The target is 14-3-3 epsilon (tyrosine 3-monooxygenase/tryptophan 5-monooxygenase activation protein, epsilon polypeptide). Its site is a helical surface mixing hydrophobic and charged side chains, many of them acidic.

Target sequence: MDDREDLVYQAKLAEQAERYDEMVESMKKVAGMDVELTVEERNLLSVAYKNVIGARRASWRIISSIEQKEENKGGEDKLKMIREYRQMVETELKLICCDILDVLDKHLIPAANTGWQKQLLMTQLQNWTR

The binder is an antibody Fv, starting as: VH: QVQLQQSGPRLVRPSQTLSLTCAISGDSVSSFSASWSWIRQSPSRGLEWLGRTHPSNPGLNKYAVSVESRITVNPDTSRNQFTLQLNSVTPEDTALYYCARGATEISAAYGFDYWGQGTLVTVSS VL: QSALTQPASVSGSPGQSITISCTGTSSDLSKHRPVHWYQQHPDKAPKVLLYENSRRASGVSSRFSGSKSGNTASLTISGLQAEDQADYHCQSVAGLFRTVFGGGTKLTVL

Predicted starting complex, target first:
């Protein structure tokens, strides 16, 4: 009881401090208890992953725009750097998606007792990995 | 070809700081597509990843939970090397220490494709 | 606790096939995470054999193959040879960006 409540509070502190990696870690521990998440807990987990992914998706969009502009100029040396940076961001996104899928498959779907909750989680997955 | 050459002391007293250096040739420590790690090996714990530096993306810098309060991994771009600093060592830190490069392959490349030669560090009075 | 469990030792005779398992035991490791394999001969640094579950590193014999099913990755060595006697390690990603190794498996060729 106290461990779960403490983990939720730690996630709230991490959110306020903008330490979203820690926020994910706290809420993953809550999900690992294999009891259906409350609305508040689900929202916290969603906020944590949204922020971890969102920063990378925003970076990816910016780098892709820079890449397209540089392709129009024909700058081959800069293009190599830009593409390496984009690939780095793509690697981060892939690893984050692996983490989400792992949590979903191991803890969230098995703990969800209704098809409606399972469908909601799959919709969240689509939003996180786009 | 990429090569990693380690240097540093082989004997460290308890409570002191263990410092090791890994010099890189054939690649840049600042490469976007690689990361640089320290890994140690002991008979009781096997291979143990300690930490990583990625100079171009600090968000990838991570340390193992077991040592995170005592460890620093620092790049040195001017010398094309990176260092391990492990504070407050005890005999439990006695191990064979390796530096290693994370692989350059797209999206799945956190395997270690190049390793240093290893440095056996003994922590003893 | 180790997040990747390997048998401590396996043995086989020349010409046989053997399989070494690597099983994820925590919520941070699963069927979605890639597993990499290393061979380590005595007094030498580990050398990557397989990455991304089954892709061979450059210069690695096709006698080494890998697979992954659910939470378990497998390294298979066919046509076992004396020089295959070594330690074998699996490795994966834990959490967001942390790295974890299995405990290692000593292969003895009888």
């Amino acid at each position: 009881m106290d461990d779960r409540e403490d983990l939720v509070y730690q996630a709230k502190l991490a959110e306020q401090a903008e330490r979203y990696d820690e926020m994910v870690e706290s809420m993953k521990k809550v999900a690992g208890m294999d009891v259906e998440l409350t609305v508040e807990e689900r929202n916290l987990l969603s906020v944590a992953y949204k922020n971890v992914i969102g920063a990378r998706r925003a970076s990816w969009r910016i780098i892709s725009s820079i890449e397209q502009k540089e392709e129009n100029k024909g700058g081959e040396d800069k293009l190599k750097m830009i593409r390496e940076y984009r690939q780095m961001v793509e690697t981060e996104l892939k690893l984050i998606c692996c983490d989400i899928l792992d949590v979903l498959d191991k803890h969230l779907i098995p703990a969800a007792n209704t098809g409606w909750q399972k469908q909601l989680l799959m919709t969240q997955l689509q939003n996180w990995t786009r | 070809q990429v090569q990693l050459q380690q240097s540093g002391p082989r004997l460290v007293r308890p409570s002191q700081t263990l410092s090791l250096t890994c010099a890189i040739s054939g690649d840049s420590v600042s490469s976007f597509s690689a990361s640089w790690s320290w890994i140690r090996q002991s008979p009781s714990r096997g291979l143990e990843w300690l930490g990583r530096t990625h100079p171009s993306n600090p968000g990838l810098n991570k340390y193992a939970v077991s040592v995170e309060s005592r460890i620093t991994v620092n790049p040195d771009t001017s010398r094309n090397q990176f260092t391990l600093q492990l504070n407050s060592v005890t005999p439990e830190d006695t191990a064979l220490y390796y530096c290693a490069r994370g692989a350059t392959e797209i999206s799945a490349a956190y395997g270690f494709d190049y390793w240093g030669q290893g440095t056996l560090v003994t922590v003893s009075s | 606790q180790s997040a990747l469990t390997q048998p401590a030792s396996v043995s086989g005779s020349p010409g046989q096939s053997i399989t070494i398992s690597c099983t994820g035991t925590s919520s941070d490791l699963s069927k979605h995470r890639p597993v990499h394999w290393y061979q380590q001969h005595p007094d030498k640094a580990p050398k990557v054999l397989l990455y991304e579950n089954s892709r061979r590193a450059s210069g690695v014999s096709s006698r080494f193959s890998g697979s992954k099913s659910g939470n378990t990755a497998s390294l298979t060595i066919s046509g076992l040879q004396a020089e295959d006697q070594a330690d074998y390690h699996c490795q994966s990603v834990a959490g967001l960006f942390r790295t974890v190794f299995g405990g290692g498996t000593k292969l003895t060729v009888l």

HC and LC mark its heavy- and light-chain residues, and unmarked residues are the target's. Numbering is sequential along each chain. All structures and outcomes here are computed predictions, untested by experiment.

## Mutant 1

Q: Would HC A108W with LC H32K bind more weakly than the starting design, or more strongly?

A: More weakly, the prediction says. HC A108 grazes K94, while LC H32 lies against L101, D102 and D105, hydrogen-bonding to the last. The mutant has no reliable placement, so the cause is unclear.

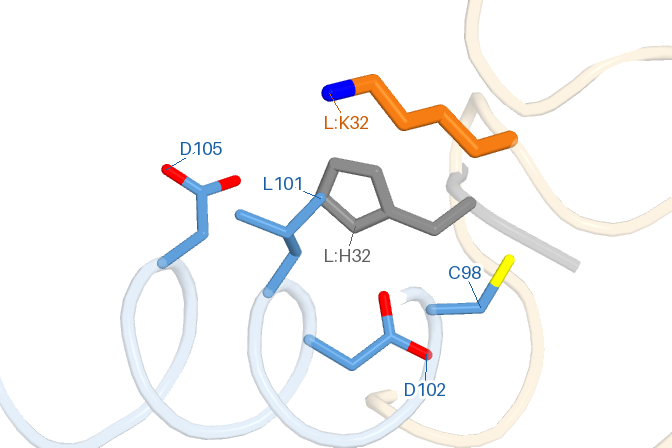
LC H32K near C98, L101, D102 and D105, with the old side chain gray, the new orange and target residues blue. In every panel, a dashed line is a polar contact in that particular model; the description keeps to bonds found in a majority of the models.

## Mutant 2

Q: What do HC T104M, HC I106P and LC R55N do to affinity?

A: They raise predicted affinity, making this the running best. HC M104 rests on M88 and T91, where threonine has no lasting contact. HC P106 trades isoleucine's faint touches for packing on Q87 and E90 and a backbone hydrogen bond to K94. LC position 55 stays off the target. Methionine's reach and proline's rigidity may seat CDR-H3 better.

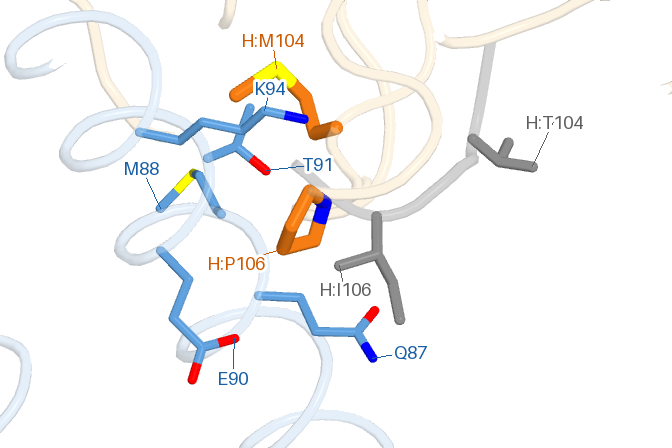
HC I106P and HC T104M with Q87, M88, E90, T91 and K94.

## Mutant 3

Q: Do HC G59R and HC Y110R leave binding unchanged?

A: No, predicted binding falls sharply. HC G59 skims D21 and HC Y110 covers L95. No dependable pose emerges with the arginines; a charge may be a poor neighbor for that leucine.

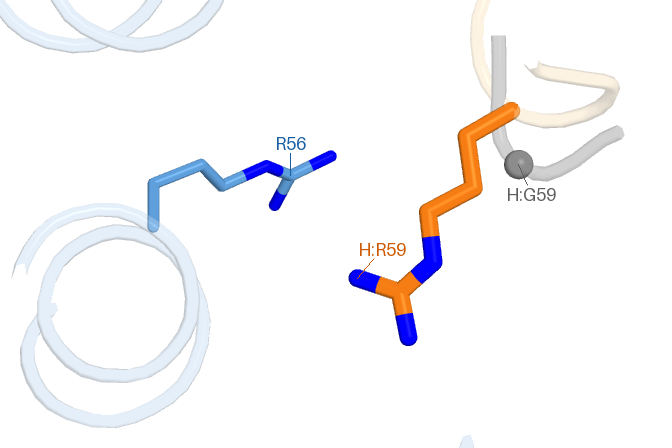
HC G59R with R56.

## Mutant 4

Q: Plainly, do HC N57W and LC S26F help or harm binding?

A: They harm it badly in the model, leaving the pose uncertain. HC N57 touches M88 and hydrogen-bonds to E92, while LC S26 brushes K106 and H107. Large rings may not fit in place of these small polar groups.

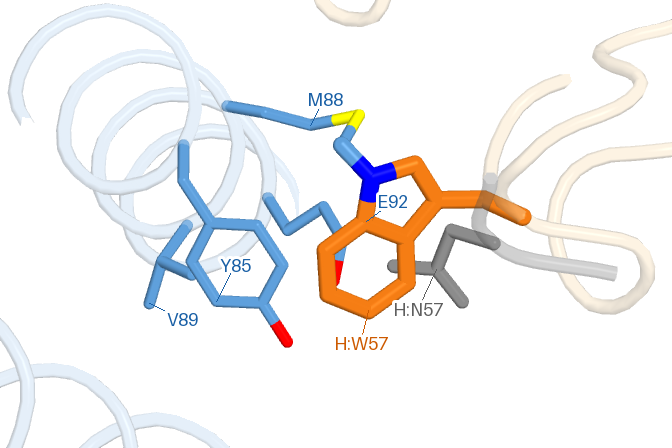
HC N57W with Y85, M88, V89 and E92.

## Mutant 5

Q: Do HC E105Y, LC H32K and LC F97Q make the binder less effective?

A: Yes, far less, by prediction. Beforehand, the HC E105 backbone bonds to T91, LC H32 bonds to D105, and LC F97 meets E92, L95 and I96. The mutant cannot be placed confidently. LC H32K recurs from mutant 1, making it a suspect.

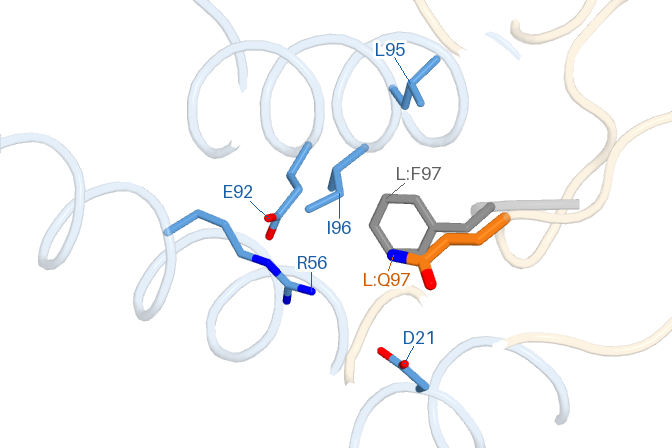
LC F97Q, overlaid on the earlier pose, with D21, R56, E92, L95 and I96.

## Mutant 6

Q: Would HC S35A with LC R98Y bind more weakly than the running best, or more strongly?

A: More strongly, the model suggests, and both are kept. Neither new residue steadily touches the target, and salt bridges from LC R98 to E25 and HC K62 to D21 disappear. The contacts do not explain the gain.

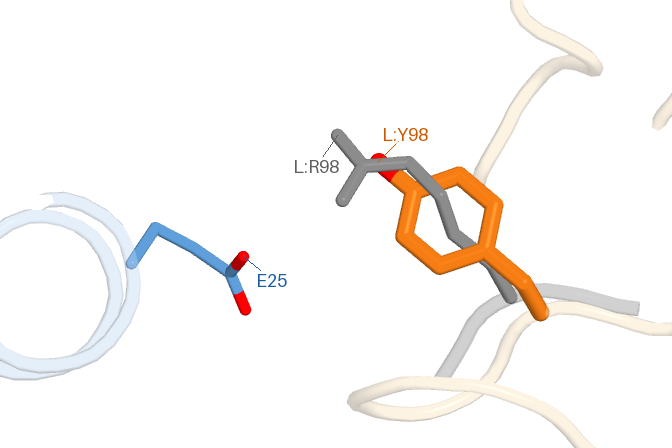
LC R98Y with E25.

## Mutant 7

Q: What happens to affinity with HC A103V and HC Y110F?

A: It is predicted to rise, and both carry forward. HC position 110 stays on L95 without its hydroxyl, HC position 103 still makes no steady contact, and the LC L29 backbone gains a hydrogen bond to K106. Phenylalanine may suit the leucine better, or valine may brace the loop.

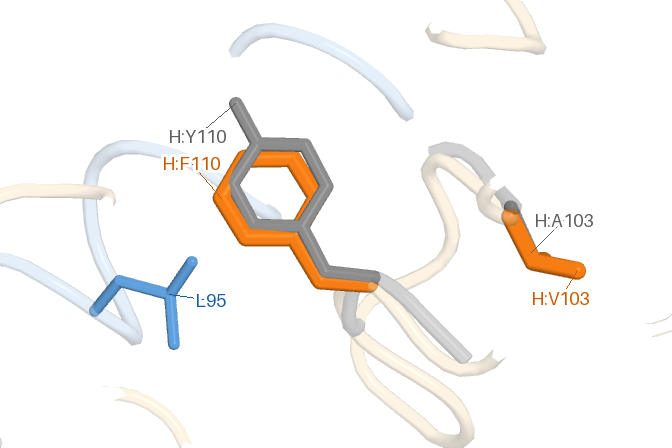
HC Y110F and HC A103V with L95.

## Mutant 8

Q: Is binding unchanged by HC N57D, LC S30G and LC R33K?

A: No, computed binding drops steeply, with no trustworthy pose. In the running best, HC N57 hydrogen-bonds to E92, LC S30 to D102, and LC R33 forms salt bridges with D99 and D102. Aspartate might repel E92, and glycine lacks serine's hydroxyl.

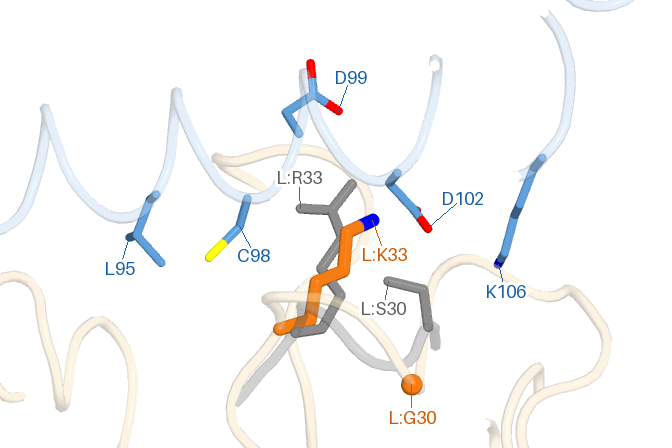
LC R33K and LC S30G, overlaid on the earlier pose, with L95, C98, D99, D102 and K106.

## Mutant 9

Q: Do HC F110H and LC L29N help or harm?

A: Neither, really, in the prediction, so neither is kept. Histidine still covers L95, suggesting that another modest ring can serve. LC N29 loses the backbone bond to K106, while HC H54 and HC L60 gain contact with M88, perhaps compensating.

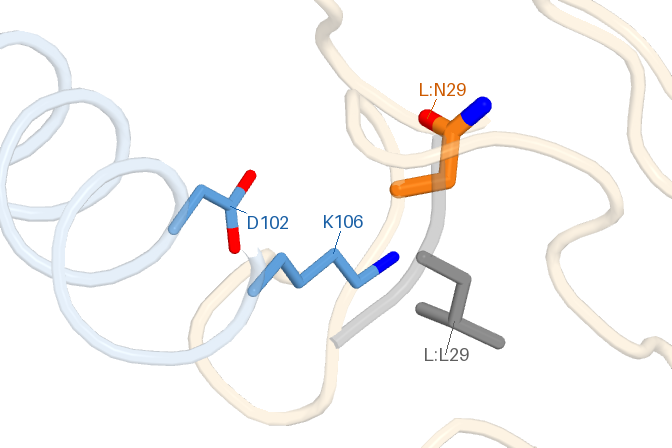
LC L29N with D102 and K106.

## Mutant 10

Q: Do HC E105H and LC S30Y render the binder less effective?

A: No, about equally effective as modelled, and the running best stands. HC H105 keeps the backbone bond to T91 and reaches Q87. LC Y30 bonds to D102 through its backbone and spreads over D102, D105 and K106. Losses nearby, including the LC L29 bond to K106, may offset this.

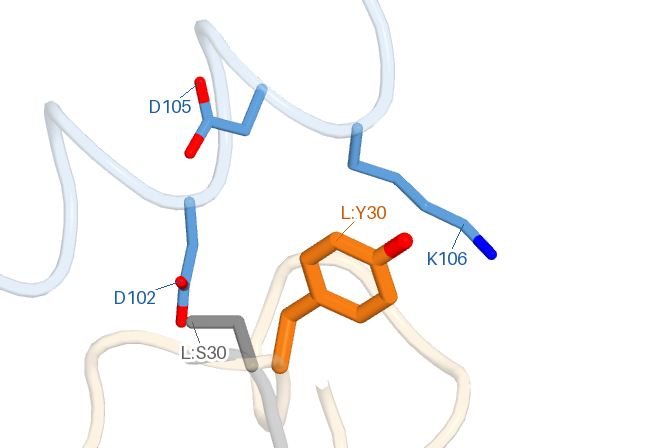
LC S30Y with D102, D105 and K106.

## Mutant 11

Q: Would HC H54E with LC R33S bind more weakly or more strongly?

A: Much more weakly, by prediction, and without a settled pose. Serine cannot reproduce the LC R33 salt bridges to D99 and D102. HC H54 only grazes M88, but glutamate there adds negative charge facing an acidic site, which may also hurt.

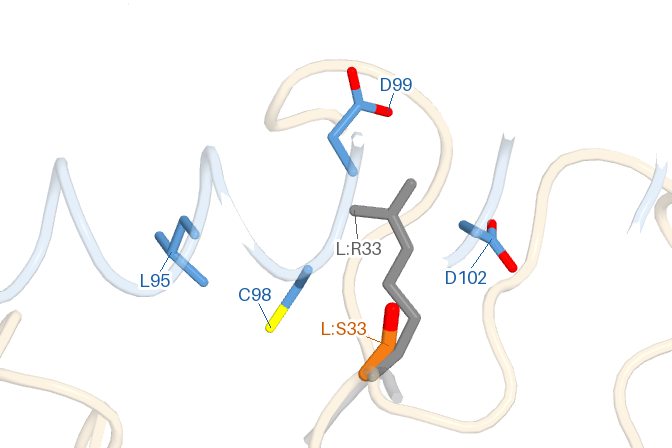
LC R33S, overlaid on the earlier pose, with L95, C98, D99 and D102.

## Mutant 12

Q: What do HC F110W and LC D28E do to affinity?

A: They reduce predicted affinity. Tryptophan still lies on L95, and LC E28 loses only a faint touch on K106. The larger ring may fit awkwardly, but the contacts offer little explanation.

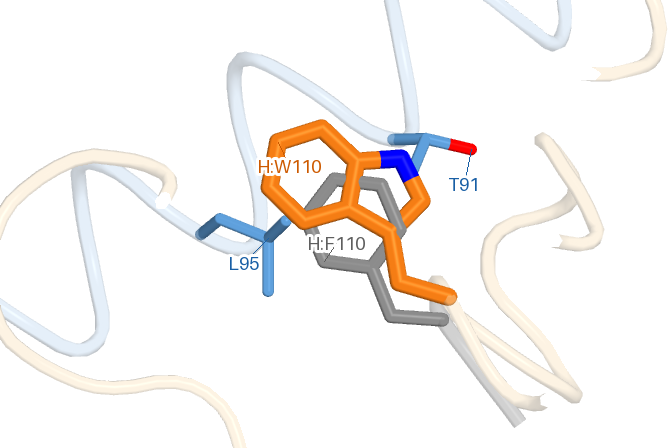
HC F110W with T91 and L95.

## Mutant 13

Q: Do LC R33H and LC F97Q leave binding unchanged?

A: Yes, roughly, in the model; the running best stays. LC H33 gives up the salt bridges to D99 and D102, and LC Q97 leaves E92, L95 and I96. A new salt bridge from HC K62 to E25 may partly compensate. Neither original side chain appears indispensable.

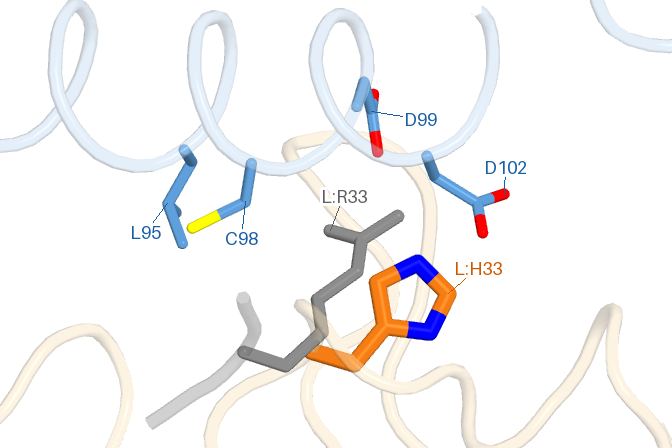
LC R33H with L95, C98, D99 and D102.

## Mutant 14

Q: Do HC N57H, LC S30N and LC V93L help binding or harm it?

A: They are predicted to harm it. HC H57 still hydrogen-bonds to E92, LC N30 to D102, and LC L93 stays on L95. However, LC R33 loses its packing against C98 and D99, so the larger residues may displace their neighbors.

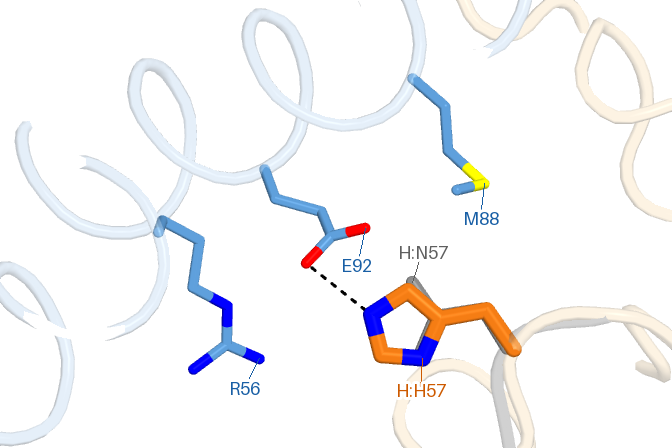
HC N57H with R56, M88 and E92.

## Mutant 15

Q: Do HC H54M, HC A109W and LC F97T make the binder less effective?

A: Yes, much less, as computed. HC M54 settles onto M88, and HC W109 extends alanine's L95 contact to K94 and C98. But LC T97 retains only a trace of phenylalanine's packing, and backbone bonds from HC E105 to T91 and LC L29 to K106 vanish. Tryptophan may wedge the loops away.

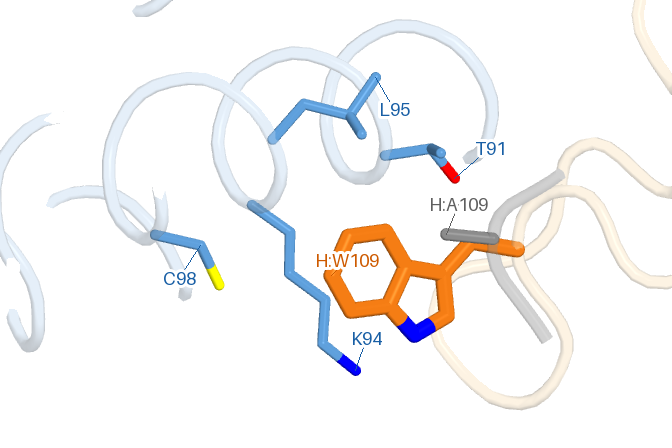
HC A109W with T91, K94, L95 and C98.

## Mutant 16

Q: Would HC L60R with HC E105S weaken binding or strengthen it?

A: Probably neither; predicted binding is similar, and neither is kept. HC S105 retains the T91 bond, as expected of a backbone contact. HC R60 leaves E92 and sits near the like-charged R56. HC H54 takes over the E92 hydrogen bond from HC N57, possibly cushioning the change.

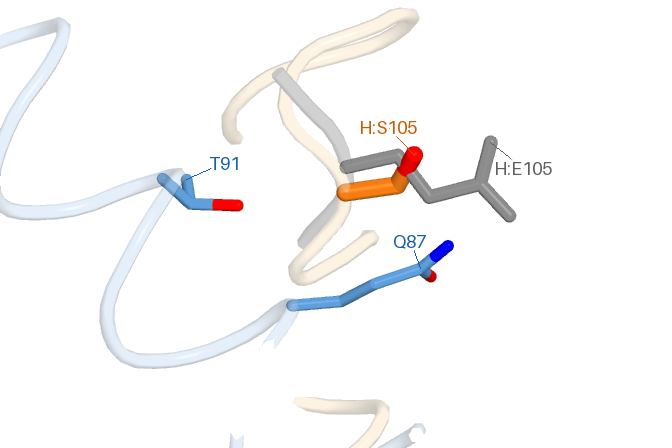
HC E105S with Q87 and T91.

## Mutant 17

Q: How do HC F32K, LC D28E and LC H32R affect affinity?

A: They lower it in the model. HC K32 keeps Y85 and M88 but loses M81 and E84. LC R32 gains salt bridges to D102 and D105, yet LC E28 drifts from K106, as do the LC S26 and LC L29 backbones. These losses may outweigh the added charge pairing.

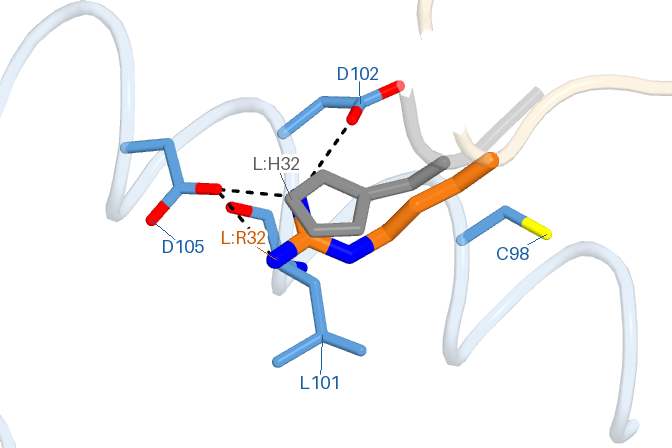
LC H32R with C98, L101, D102 and D105.

## What the target wants

The best design carries HC S35A, HC A103V, HC T104M, HC I106P, HC Y110F, LC R55N and LC R98Y. It is predicted to bind far better than the start, with moderate confidence in its interface.

Final sequence: VH: QVQLQQSGPRLVRPSQTLSLTCAISGDSVSSFSAAWSWIRQSPSRGLEWLGRTHPSNPGLNKYAVSVESRITVNPDTSRNQFTLQLNSVTPEDTALYYCARGVMEPSAAFGFDYWGQGTLVTVSS VL: QSALTQPASVSGSPGQSITISCTGTSSDLSKHRPVHWYQQHPDKAPKVLLYENSNRASGVSSRFSGSKSGNTASLTISGLQAEDQADYHCQSVAGLFYTVFGGGTKLTVL

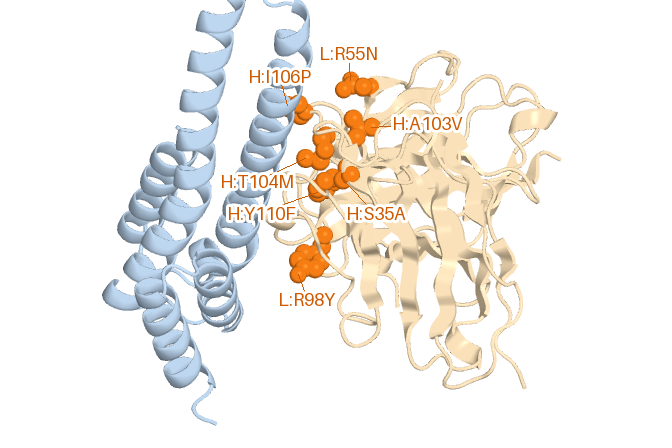
The final complex, with the target pale blue, the binder pale orange and changed side chains as orange spheres.

The predictions favor hydrophobic cover from M81 to I96: phenylalanine at HC 32, methionine at HC 104, proline at HC 106, and a modest ring at HC 110, joined around L95 by the small HC A109 and LC V93. Acidic residues are met by polar partners: HC N57 at E92, LC S30 at D102 and LC H32 at D105. LC R33 pairs with D99 and D102, although histidine is tolerated there alongside LC F97Q. HC 105 bonds through its backbone and accepts glutamate, histidine or serine.

Because replacements come in groups, individual blame is tentative. Still, the predictions discourage tryptophan at HC 57 and HC 108 to 110, new acids in CDR-H2, positive charge at HC 32 or HC 110, and lysine or arginine at LC 32. They appear to favor preserving the backbone bonds to T91, K94 and K106 over simply adding bulk or salt bridges.